The target is a bacterial dinitrogenase iron-molybdenum cofactor biosynthesis protein.

Target sequence: MIVAVPAVAPDIDAEMDRRLGRCAYFVFVDSETGEWKAERNPGADAASGAGVLAVQTIVNGGAQALAAPDYGPNAYEALAAAGIKMYLAKSGTVREVVEKVKKGELEPVSGATSAGMHGPGHGGGRMRRW

Starting nanobody, numbered sequentially along the chain: QVQLQESGGGLVQPGGSLRLSCAASGSISSLDSVGWYRQPPGKQREWVATILNIGLILYADSVKGRFAISRDNAKNTVYLQMNDLKPEDTAVYYCNAYKDGRESWGQGTQVTVSS

Predicted structure:
Amino acid sequence: MIVAVPAVAPDIDAEMDRRLGRCAYFVFVDSETGEWKAERNPGADAASGAGVLAVQTIVNGGAQALAAPDYGPNAYEALAAAGIKMYLAKSGTVREVVEKVKKGELEPVSGATSAGMHGPGHGGGRMRRW
Amino acid sequence: QVQLQESGGGLVQPGGSLRLSCAASGSISSLDSVGWYRQPPGKQREWVATILNIGLILYADSVKGRFAISRDNAKNTVYLQMNDLKPEDTAVYYCNAYKDGRESWGQGTQVTVSS
């Protein structure tokens, strides 16, 4: 299974990037063979459409699953529509995160995970997050 | 490198419709994605809509429900149907394609929404 992980550098031993839409790279790992490749995320530098470019990069890289620390509502909807399995990974290197996916140690995501949607004065519905 | 040519822009009244076309120099079924951006007067270019090679379609929140992207593989053409046009939709519209880590851009077509 090809697993994508946002990364701070183009290396399987790089730290996972905390950002999904604007991460520096995606690393794609075949969880069965251990073979991997990295792609620069054009969303990192985008003035507009960063989340769309990130989803495009994940899909075109051949990912069947994604492990990331957070999923906004627009990212969750787009990745789900693309048929990509999503896992919540809080920290670690790309290699460590993929090992946890292989071992079934990560929680599957069934909805957006963005915090801060509660409380008075929030502008609900005005702009959805990627 | 694919070459892209937009057409279909023009002057339209608020509430009106226009259909933009983007003709590609090669097979659009071999592209990773095709989409539309726009640049309003005095502002930065902003994303509008994208269709991925797997058929997934994504829209900016500002155009959802009013704009529809589609493609015709036989004509190597991607369309943007723009309905219920508003003055804030006034911009130069650009076609964009992505293939093997490379972006290609058209020259743009002007859309003006004014009374």

All structures and outcomes here came from computation, and none was measured in an experiment.

The first candidate was L58F, in the nanobody's CDR2, where the leucine rested against the target's V52, A78 and W130. The variant was predicted to bind much more weakly than the starting design, which remained the incumbent. The model could not place it on the target with confidence, so there were no new contacts to inspect. Phenylalanine is hydrophobic too, but its rigid ring may have been the wrong shape for a space that suited leucine.

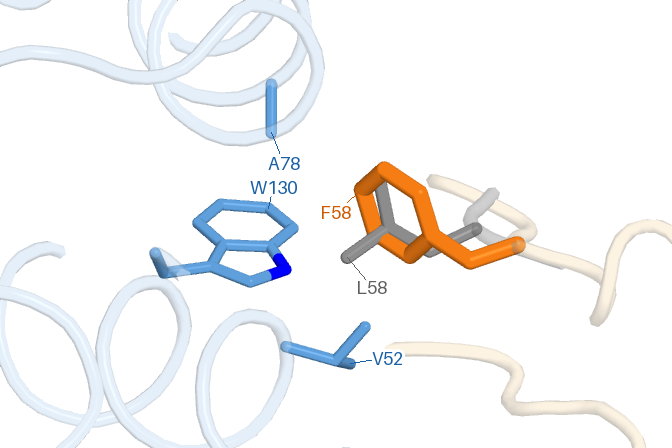
L58F beside the target's V52, A78 and W130, with the old side chain in gray, the new one in orange and target residues in blue. Only one of the repeated predictions is pictured each time, with dashes for its possible hydrogen bonds; the discussion ignores those that don't recur across predictions.

Next came L56K, also in CDR2, replacing a leucine that only grazed the target's A78, A81 and A82. Of the incumbent and this variant, the better predicted binder was the incumbent, by a wide margin. No reliable binding arrangement emerged. Three alanine methyl groups offer nothing to balance a charge, so lysine was probably a poor match for this patch.

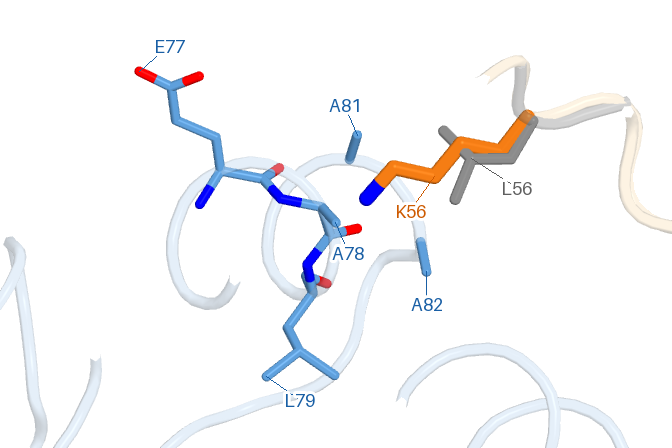
L56K overlaid on the earlier design's pose, with the target's E77, A78, L79, A81 and A82.

S33D+I54L changed two loops at once. In CDR1, S33 made a hydrogen bond to the target's Q56, while in CDR2, I54 lay against the target's V59 and A82. When the pair was introduced, predicted binding was greatly weakened, and the starting design stayed. The modelled complex became uncertain. Aspartate could have disturbed the hydrogen bond, or leucine the hydrophobic fit, but this candidate could not separate the two.

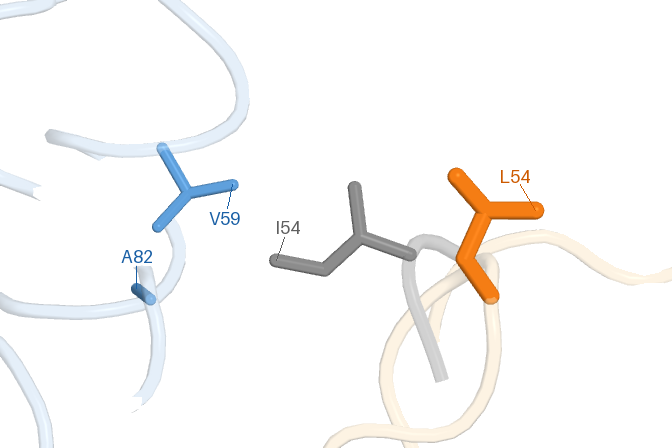
The I54L change overlaid on the earlier design's pose, with the target's V59 and A82.

N53F+L56V altered two CDR2 residues that made only light contact: N53 with the target's N60, and L56 with the three target alanines. Here was the deal with this variant: it was predicted to bind far better, and it became the incumbent.

F53 now lay against the target's V59 and N60, and V56 settled onto the target's A81 and A82. A phenyl ring offers more nonpolar surface than asparagine, while a compact valine may let the loop sit closer to a helix face lined with small side chains. Both are plausible contributions, though neither change can take the credit alone.

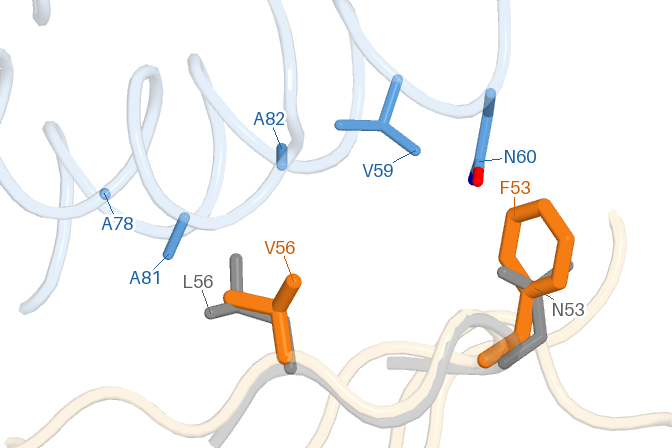
N53F+L56V with the target's V59, N60, A78, A81 and A82.

T50V replaced a CDR2 threonine that touched the target's V52. The variant was expected to bind much more weakly than the incumbent and was dropped. Its position on the target was poorly defined. The contacts did not explain this, since valine is about the size of threonine and should suit a hydrophobic neighbor. Perhaps the threonine hydroxyl helped hold the nanobody's own structure in shape.

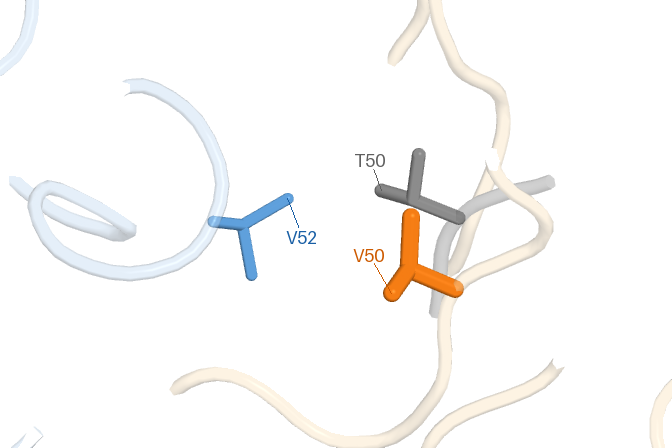
T50V next to the target's V52.

V56A shortened the valine that sat on the target's A81 and A82. Between the two designs, the predictions strongly preferred the incumbent. The alanine version had no dependable docked structure. With two carbons gone, the side chain probably could not reach across to target residues that are themselves very short.

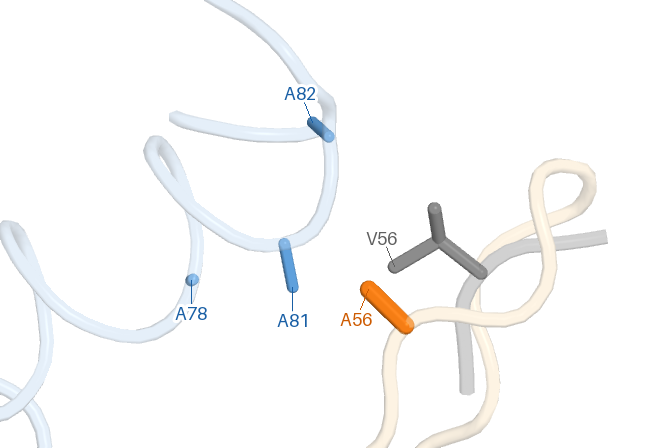
V56A with the target's A78, A81 and A82.

I54L was then tried alone, at the isoleucine contacting the target's V59 and A82. Introducing it sharply weakened predicted binding, so I54 was kept. The model no longer settled on a convincing complex. Leucine and isoleucine have the same atoms but branch at different carbons, which suggests that shape mattered here as well as hydrophobicity. This change might also have been enough to explain the earlier S33D+I54L result, leaving the effect of S33D unknown.

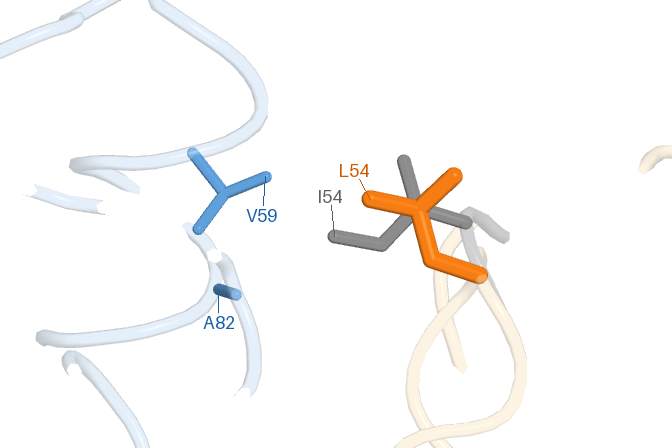
I54L with the target's V59 and A82.

T50D put an acidic residue in place of the threonine beside the target's V52. The story with this one was much worse predicted binding, and the incumbent stood. No trustworthy placement was found. Burying a carboxylate against valine would be costly, but that cannot account for T50V. Taken together, the two suggest a need for threonine's particular combination of a small branched shape and a hydroxyl.

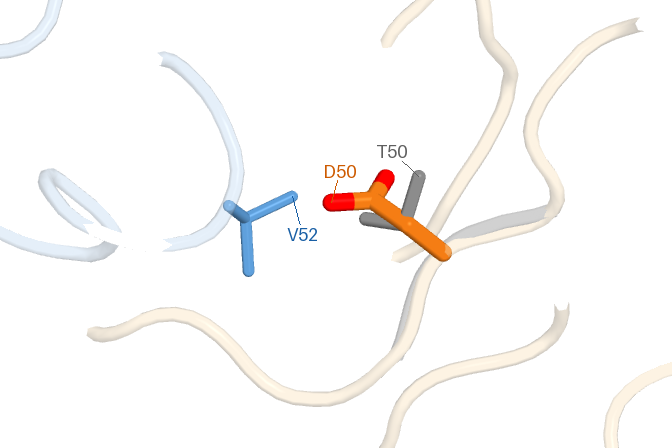
T50D overlaid on the earlier design's pose, next to the target's V52.

Y98L moved to CDR3, where the incumbent's tyrosine leaned on the target's L53 and Q56. This variant was predicted to bind far more weakly than the incumbent and was set aside. The model was unsure where it would sit. A tyrosine ring can cover both a leucine and the flat amide of a glutamine, and the smaller replacement likely gave up some of that surface.

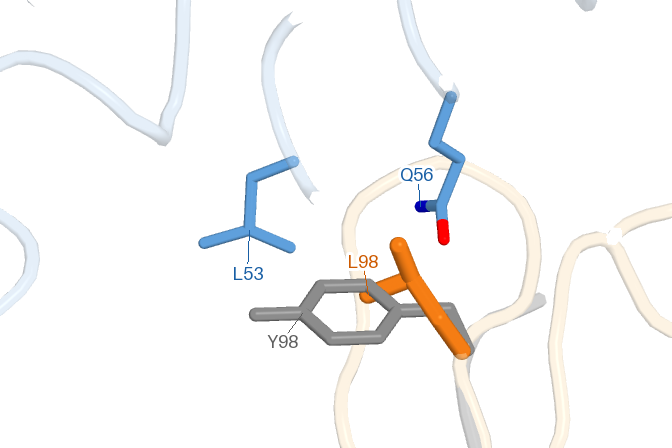
Y98L overlaid on the earlier design's pose, with the target's L53 and Q56.

I54F+Y98V enlarged the residue touching the target's V59 and A82 and shrank the one touching the target's L53 and Q56. Of the two designs, the incumbent was by far the better computed binder. The variant lacked a well-defined binding mode. Each change disturbed a position that had already responded poorly to leucine, so crowding at 54, lost coverage at 98, or both could have been responsible.

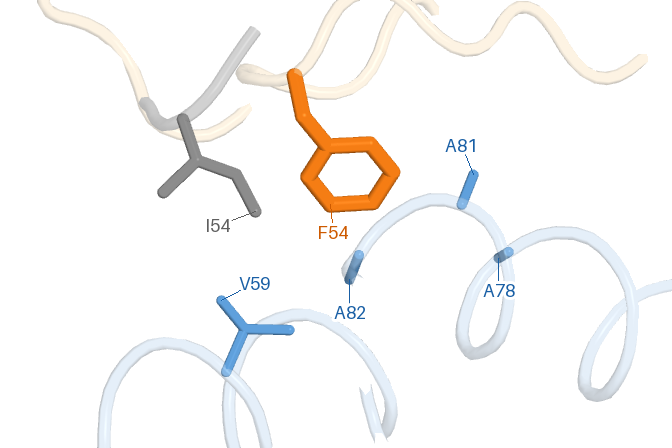
The I54F change with the target's V59, A78, A81 and A82.

L58S swapped a small polar residue for the leucine, which in this incumbent contacted the target's V52 and A78. With serine in place, predicted binding fell steeply, and the change was discarded. Its contacts could not be modelled reliably. Serine would probably leave a hydrophobic space unfilled. Since the larger phenylalanine had also fared badly, the position seemed to call for a nonpolar side chain of about leucine's size.

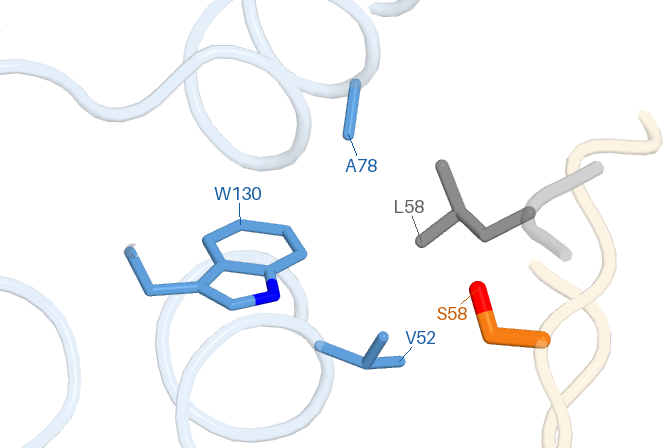
L58S with the target's V52, A78 and W130.

F53T+Y98V removed two aromatic rings, one lying on the target's V59 and N60, the other on the target's L53 and Q56. The upshot was that the variant was predicted to bind much worse, and both rings stayed. It could not be docked with any certainty. Two short side chains likely covered too little of the target helix, although the loss could not be assigned to either one.

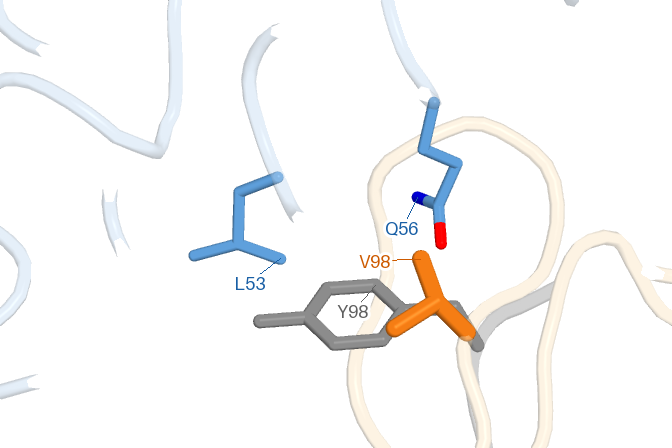
The Y98V change with the target's L53 and Q56.

V56R brought a long, positively charged side chain to the position facing the target's A81 and A82. The variant was expected to bind far more weakly than the incumbent, which kept its valine. The predicted complex was unreliable. As with lysine earlier, a bulky charged group probably had no good way to fit against the alanines.

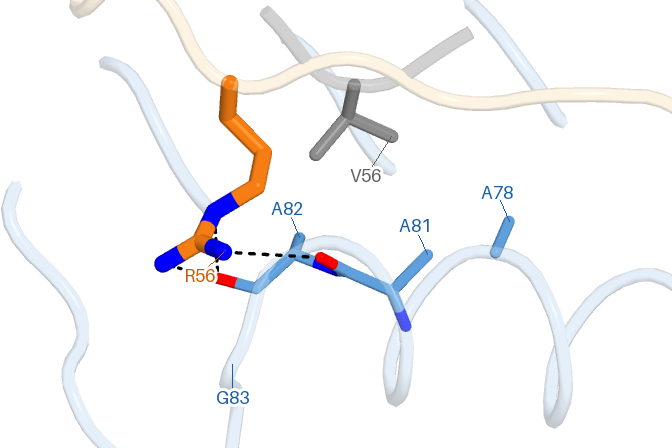
V56R with the target's A78, A81, A82 and G83.

G101Q added a side chain at a CDR3 glycine that had no consistent contact with the target. Of the incumbent and the variant, the better predicted binder was the variant, and it took over. Q101 reached the target's P42. Glutamine is long enough to bridge a gap and polar enough to tolerate water, so it may have extended the interface without disturbing the existing contacts.

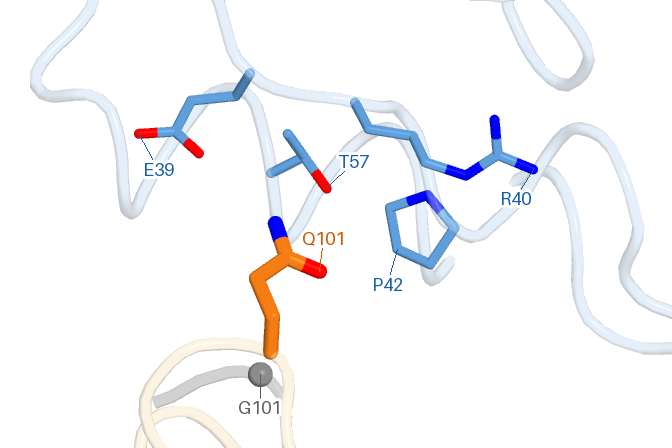
G101Q with the target's E39, R40, P42 and T57.

V56R was tried again, now alongside Q101, with the valine still resting on the target's A81 and A82. Added to this incumbent, it greatly weakened predicted binding and was not retained. Once more the model found no credible arrangement. The extra CDR3 contact apparently could not make up for a mismatch at the alanine patch.

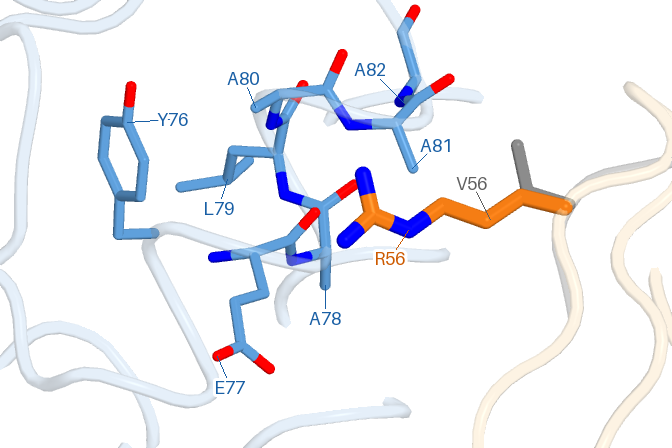
V56R overlaid on the earlier design's pose, with the target's Y76, E77, A78, L79, A80, A81 and A82.

I57K changed a CDR2 isoleucine that had no lasting contact with the target. Here was the deal with I57K: it was predicted to bind better, and it became the new incumbent.

The lysine made no regular target contact either. The one gain was elsewhere, as the nanobody's S33 now nestled against the target's Q56 in addition to hydrogen bonding with it. The contacts did not really explain the improvement. Lysine may simply have suited an exposed position, or shifted the loops a little.

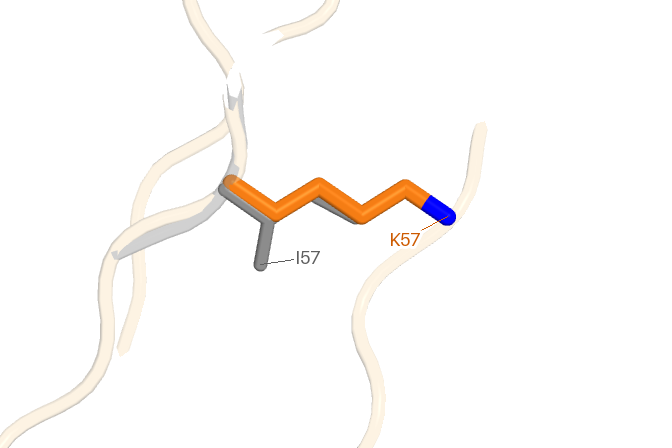
I57K, with no target residue close enough to be drawn.

S33Y+V56T replaced the serine that touched and hydrogen bonded to the target's Q56, along with the valine on the target's A81 and A82. The variant was predicted to bind much more weakly than the incumbent, and neither change was adopted. Its binding geometry was left unresolved. Tyrosine may have been too large for the serine's place, and threonine would put a hydroxyl against a nonpolar patch, but their separate effects were not tested.

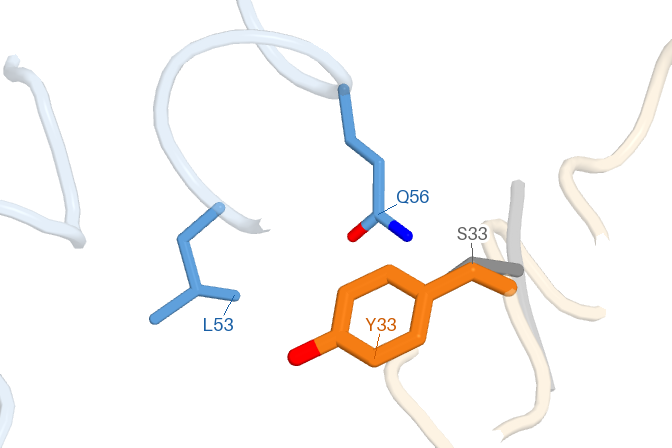
The S33Y change with the target's L53 and Q56.

The best design overall carried N53F+L56V+I57K+G101Q. It was predicted to bind far better than the starting nanobody, with a confidently modelled interface.

Final sequence: QVQLQESGGGLVQPGGSLRLSCAASGSISSLDSVGWYRQPPGKQREWVATILFIGVKLYADSVKGRFAISRDNAKNTVYLQMNDLKPEDTAVYYCNAYKDQRESWGQGTQVTVSS

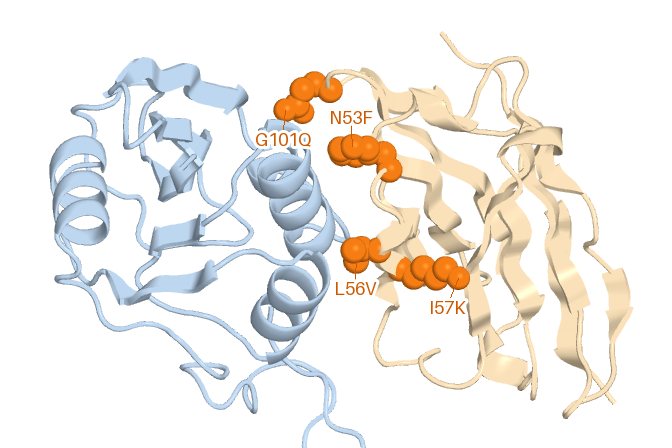
The whole final complex, with the target in pale blue, the nanobody in pale orange and the side chains that differ from the start as orange spheres.

For this target, the predictions favored closely fitted, mostly hydrophobic CDR2 side chains against the helical surface. That meant threonine at 50 against the target's V52, isoleucine at 54 against its V59 and A82, and leucine at 58 against its V52 and A78. Valine at 56, on the target's A81 and A82, was favored together with phenylalanine at 53, which in the final model touched only the target's N60. The target's Q56 was a second focus, met by the nanobody's small hydrogen-bonding S33, its aromatic Y98 and its L52.

Around this core, the predictions favored polar residues: an exposed lysine at 57, and a glutamine at 101 that in the final model touched the target's P42 and hydrogen bonded to the backbone of its R40. Several unchanged positions also made contacts, though their importance was never tested. The nanobody's D32 met the target's N60, and framework W47 lay against the target's S48, G49, V52 and W130. Framework D61 and K64 both hydrogen bonded to the target's N74 and formed salt bridges with its R128 and E77, respectively, although K64 also sat near the like charge of R128.

The predictions argued against charge at nanobody positions 50 and 56, against shrinking V56, L58 or Y98, and against a ring at 58. Even the conservative T50V and I54L were strongly disfavored. The modelled gains came from positions that had touched the target lightly or not at all, while every candidate that altered an established contact was predicted to bind far worse.